# Minibinder mutations against a GST N-terminal domain-containing protein

A loop leucine stood at the centre of the site on this target, a GST N-terminal domain-containing protein, with side chains from two helices of a 63-residue minibinder gathered around it.

Target sequence: MTVHADDLALYHHELCGFCMRVRSVMERLGLTMEMRDIRREPGHRQALIEDGGRGMVPCLLITSPDGTQTWLYESSDIIAYLVERFGTAGEAARG

Starting binder: PSDRELVDAYVEIGRRALARSPEAFNAVAMRSLDALESLGVSDASLRVFKRRWGELWRNYVNQ

Co-folded model of the target and the binder:
Amino acid sequence: MTVHADDLALYHHELCGFCMRVRSVMERLGLTMEMRDIRREPGHRQALIEDGGRGMVPCLLITSPDGTQTWLYESSDIIAYLVERFGTAGEAARG
Amino acid sequence: PSDRELVDAYVEIGRRALARSPEAFNAVAMRSLDALESLGVSDASLRVFKRRWGELWRNYVNQ
Repeated sequence: MTVHADDLALYHHELCGFCMRVRSVMERLGLTMEMRDIRREPGHRQALIEDGGRGMVPCLLITSPDGTQTWLYESSDIIAYLVERFGTAGEAARG
Repeated sequence: PSDRELVDAYVEIGRRALARSPEAFNAVAMRSLDALESLGVSDASLRVFKRRWGELWRNYVNQ
């Protein structure tokens, strides 16, 4: 079963190894989200720097229903968040 | 320099960066691809570069 998370966007580029790790976890979880390629879309790179505060990928943008945005950097933190939210209890416990 | 020579050079930059840290590897990735494109490397050679770049990362994480 594939789940699409409308509240998430992943900032990435195709040569980013840490981004590949996040995408592999997404595949394992059956999870899709908006993908924002910072190389193909210069506006995404600018948003990452100016709104997120760091020009680094991967970065997970989490938008709450009231429009509040959380910019989650670091692939390990992103993976932990995704596994916690979309994973099974066993996967979350393994970390 | 030929496309092959340019691809080899930028893959070597990635390999040396990865030997220092995974952060260093990822920090040079986008600039390496941009440089090859600006030098006029063919689409076929860019695909070879991207494949070899991905292989460096996969080998690193599977150690």

All structures and effects on binding described here were computed, not measured.

That leucine, target L15, was enclosed by A29 and L33 from binder helix 2 and by F49, K50 and W53 from helix 3. The site also included the target's loop residues H13, E14, C16 and R39, and a helix carrying G17, F18, M20 and R21. Each mutant was made from, and compared with, the best design so far, called the parent.

1. With W53L, in helix 3, the modelled interface deteriorated sharply. The parent's tryptophan lay against target L15 and hydrogen-bonded to its backbone, whereas the mutant could not be placed reliably on the target. Leucine is smaller and has no side-chain donor, so it probably could not match either role of the indole ring.

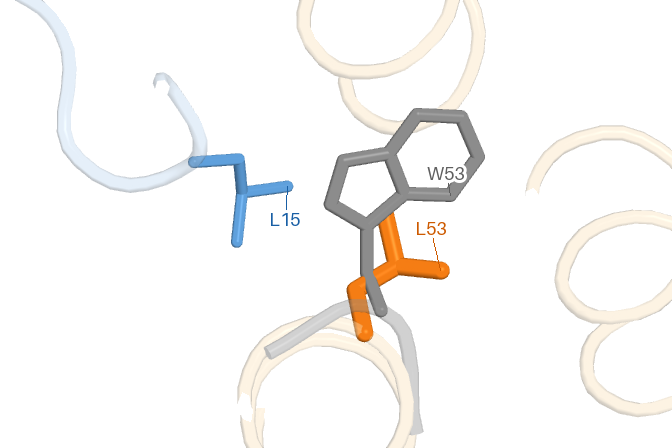
W53L beside target L15, with the old side chain in gray, the new one in orange and the target in blue. The close-ups each come from a single predicted structure, whose polar contacts are dashed; the text goes by what most predictions agree on, which may be fewer bonds.

2. P22N, in helix 2, made the modelled interface deteriorate. The proline had rested on target F18, and no dependable binding mode emerged with asparagine. A polar amide was presumably a poorer partner for the aromatic ring than proline's nonpolar carbons.

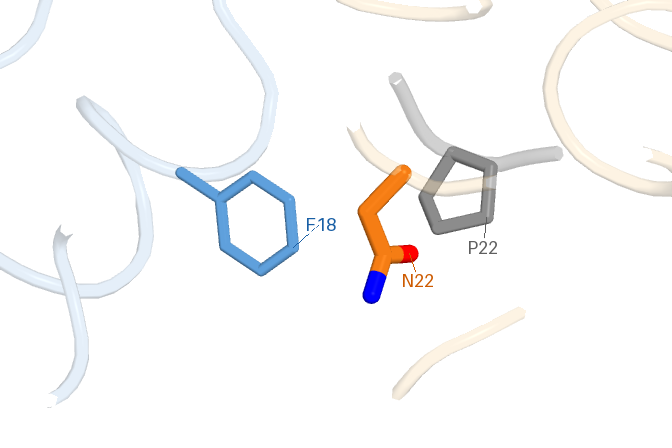
P22N and target F18.

3. The modelled interface deteriorated with A29L. In the parent, this helix 2 alanine set its methyl group against target L15. The mutant's placement was uncertain, but leucine may have been too bulky for a spot so close to the target loop.

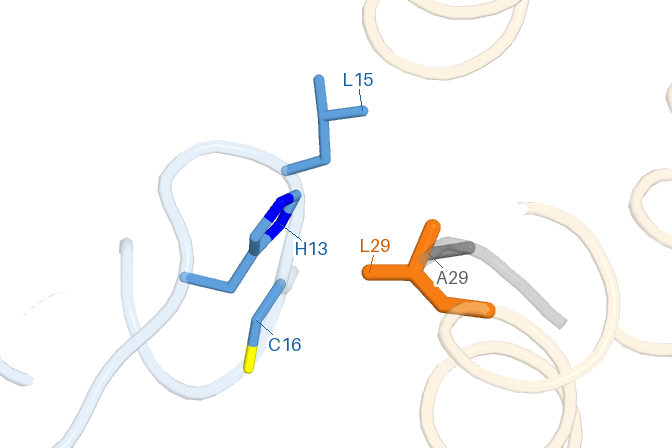
A29L with target H13, L15 and C16.

4. N26L and L33H, both in helix 2, caused a large deterioration of the modelled interface. Binder N26 had hydrogen-bonded to the backbone of target G17 and touched F18, while L33 had lain against target L15 and R39. The mutant gave no convincing complex. Losing the hydrogen bond, putting a polar ring beside L15, or both could have been responsible.

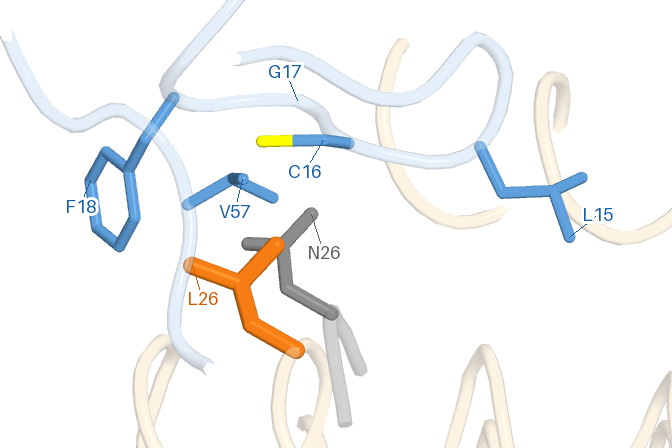
N26L with target L15, C16, G17, F18 and V57.

5. When E37D was paired with K50M, the modelled interface deteriorated. Both parent residues formed salt bridges: E37 in helix 2 with target R39, and K50 in helix 3 with target E14, besides touching L15. Aspartate has a shorter reach and methionine has no charge, so either bridge may have suffered, though the mutant's geometry was too uncertain to tell.

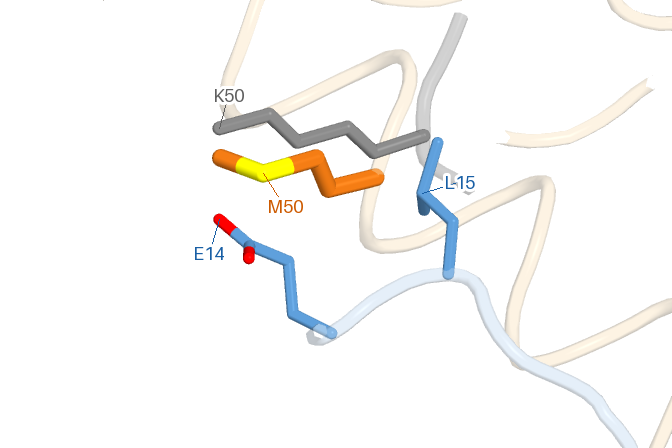
K50M next to target E14 and L15.

6. W57D, in helix 3, led the modelled interface to deteriorate. The tryptophan had spread across target G17, F18, M20 and R21 and donated a hydrogen bond to the G17 backbone. No trustworthy arrangement was found for aspartate, which was probably too small to cover that patch and lacked the donor.

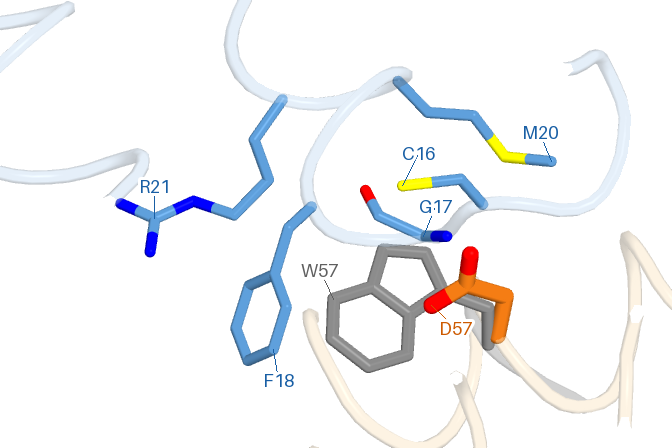
W57D laid onto the parent's pose, with target C16, G17, F18, M20 and R21.

7. N26D together with M30I improved the modelled interface, and this mutant became the parent. Binder D26 kept the hydrogen bond to the target's G17 backbone, added one to the F18 backbone and packed against C16 instead of F18. Binder I30 retained methionine's contact with target H13 but not with R39. A carboxylate suits the free backbone NH groups at the start of a helix, which offered a plausible explanation, although neither mutation was tested alone.

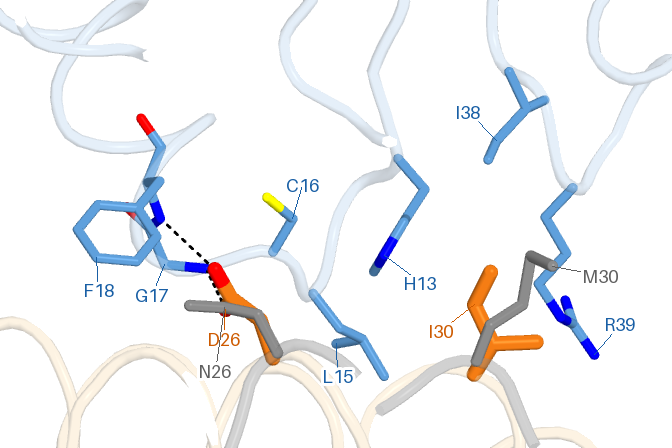
N26D and M30I with target H13, L15, C16, G17, F18, I38 and R39.

8. On adding A29G and S38A in helix 2, the modelled interface deteriorated greatly. Glycine only grazed target L15, where alanine had packed against it. Binder position 38 made no lasting contact with the target as either serine or alanine, so position 29 was the likelier cause.

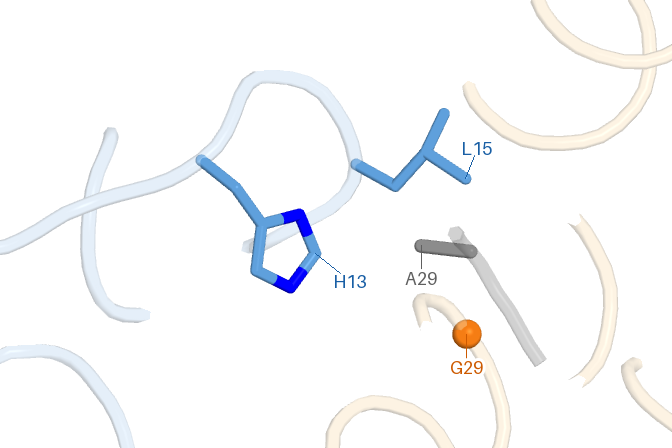
A29G with target H13 and L15.

9. A29G alone also made the modelled interface deteriorate greatly. Contact with target L15 again all but vanished, and S38A was evidently not needed for a loss of this size. Glycine removes the methyl group and also tends to loosen helices. Taken with A29L, this suggested a space sized for alanine.

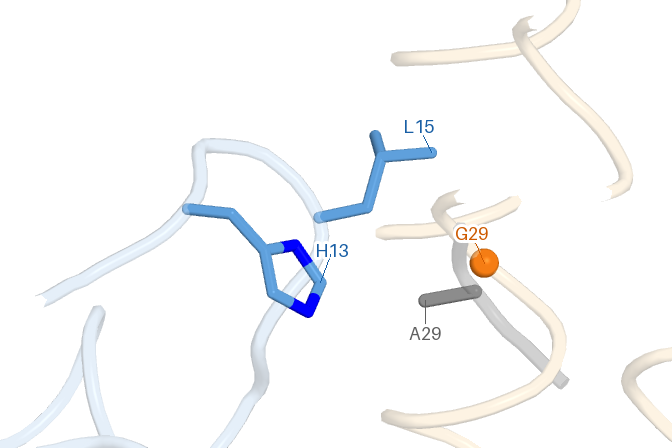
The single mutation A29G beside target H13 and L15.

10. A27E and I30Y, in helix 2, brought a deterioration of the modelled interface. Tyrosine lay against target H13 just as isoleucine had, and binder position 27 had no persistent target partner before or after. The contacts did not explain the result.

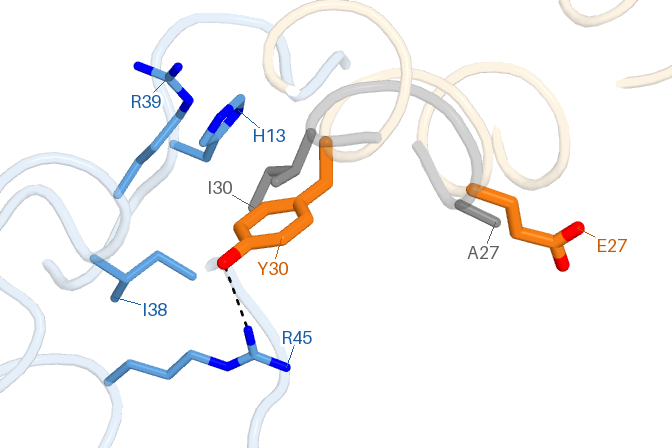
I30Y and A27E with target H13, I38, R39 and R45.

11. The modelled interface deteriorated severely under D26E and F49L. In the parent, D26 bonded to the backbone of target G17 and F18, and F49 in helix 3 leaned on target L15. The mutant had no well-defined position on the target. Glutamate's extra methylene may have displaced the carboxylate, and leucine may have covered L15 less fully, but the two effects could not be separated.

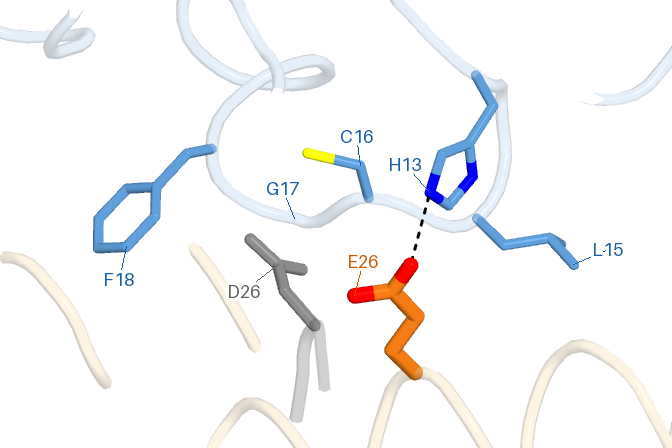
D26E with target H13, L15, C16, G17 and F18.

12. S32P improved the modelled interface and was carried forward into the parent. The helix 2 serine had made no consistent contact with the target, whereas proline packed against L15. Meanwhile, binder K50 lost its own contact with that leucine. Proline often disrupts helices, but here the added nonpolar contact, or a local change in helix shape, apparently outweighed any such cost.

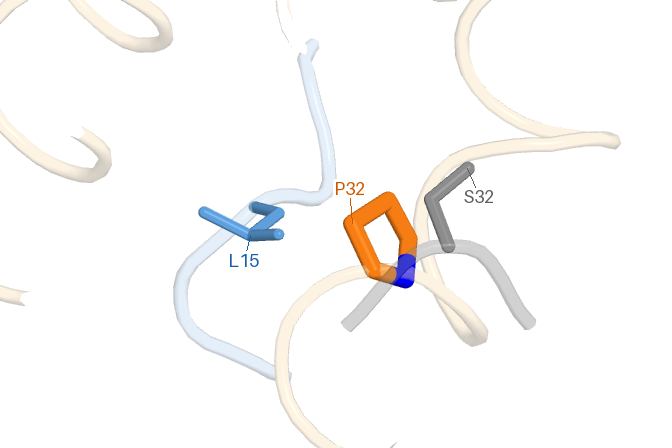
S32P and target L15.

13. With D26N and P32A, the modelled interface deteriorated steeply. Asparagine still touched target C16, but hydrogen-bonded to the backbone of target V57 in place of G17 and F18, and alanine did not maintain proline's contact with target L15. Elsewhere, binder F25 came off target G17 and binder W57 came off target M20, while binder K50 regained L15 and moved away from target R40. Both mutations removed contacts, so either could have contributed.

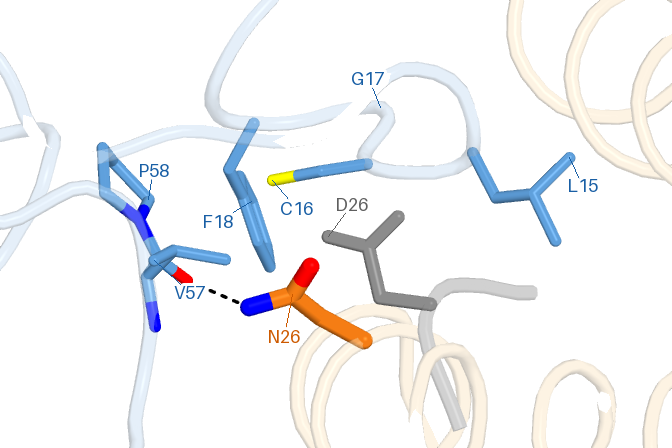
D26N with target L15, C16, G17, F18, V57 and P58.

14. W57M produced a large deterioration of the modelled interface. Methionine still reached target G17 and M20 and picked up L15 and C16, but gave up F18, R21 and the hydrogen bond to the G17 backbone. Binder F25 also left target G17, and binder K50 no longer sat near target R40. Together with W57D, this implied that the position needed tryptophan's broad ring, its NH donor or both, beyond simple hydrophobicity.

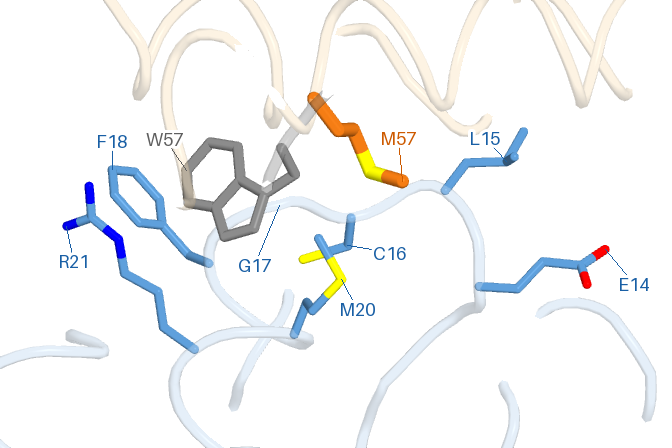
W57M with target E14, L15, C16, G17, F18, M20 and R21.

15. I30Y with P32V left the modelled interface essentially unchanged, and the parent was kept. Tyrosine held the contact with target H13 and added target V57, while valine only brushed target L15 and binder D26 lost its bond to the target's F18 backbone. Gains and losses may have cancelled. Tyrosine was thus tolerated in this pairing, unlike the pairing with A27E.

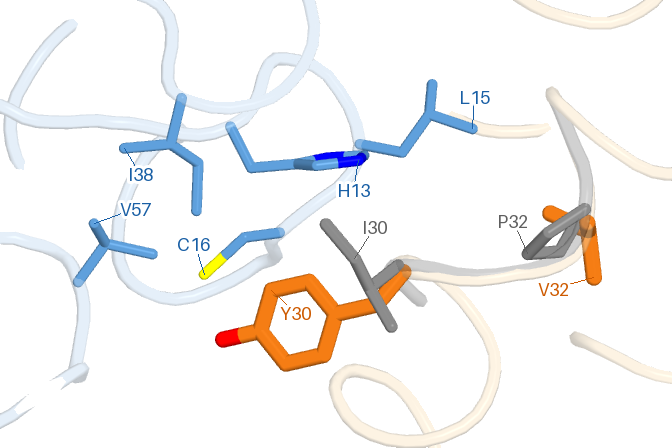
I30Y and P32V with target H13, L15, C16, I38 and V57.

16. After D26I, the modelled interface deteriorated drastically. Aspartate had touched target C16 and bonded to the backbone of G17 and F18, and without it no credible bound arrangement appeared. Isoleucine's branched hydrocarbon cannot accept hydrogen bonds, so it probably left those backbone groups without a partner.

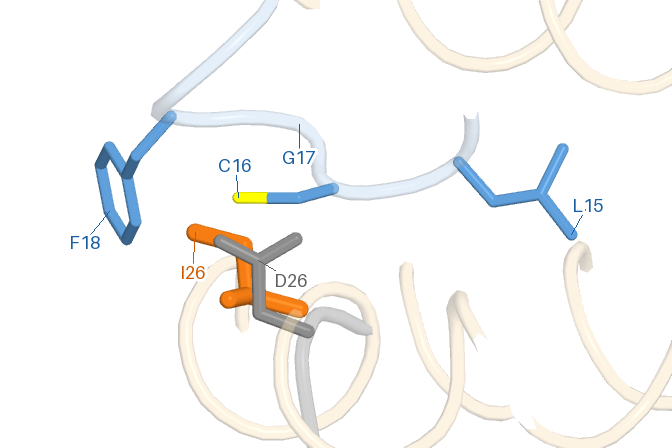
D26I laid onto the parent's pose, with target L15, C16, G17 and F18.

The best design overall was mutant 12, carrying N26D, M30I and S32P. Its modelled interface was confidently predicted and greatly improved over that of the starting binder.

Final binder: PSDRELVDAYVEIGRRALARSPEAFDAVAIRPLDALESLGVSDASLRVFKRRWGELWRNYVNQ

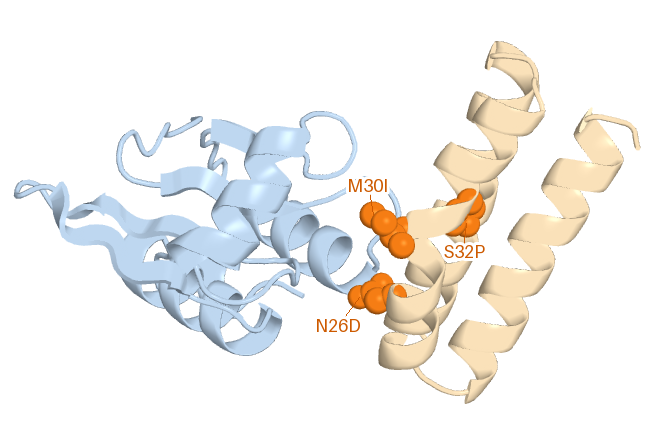
The whole final complex, with the target in pale blue, the binder in pale orange and the side chains that differ from the start as orange spheres.

The predictions favored a close nonpolar enclosure for target L15, built from binder A29, P32, L33, F49 and W53. Alanine suited position 29 better than either glycine or leucine. They also favored hydrogen bonds to the target backbone, from aspartate at binder position 26 to G17 and F18, and from tryptophans at 53 and 57 to L15 and G17 respectively. Around this core, binder P22 and E23 covered target F18, binder D34 and E37 formed salt bridges with target R39, and binder K50 paired with target E14. Position 30 reached target H13 with several different side chains.

The changes to avoid, on these predictions, were smaller residues in place of either tryptophan, a polar amide at 22, a change of size at 29 and a hydrophobic side chain at 26. Lengthening or neutralizing D26, altering the E37 and K50 salt bridges, and replacing L33 or F49 also looked unfavorable, though that evidence came only from double mutants.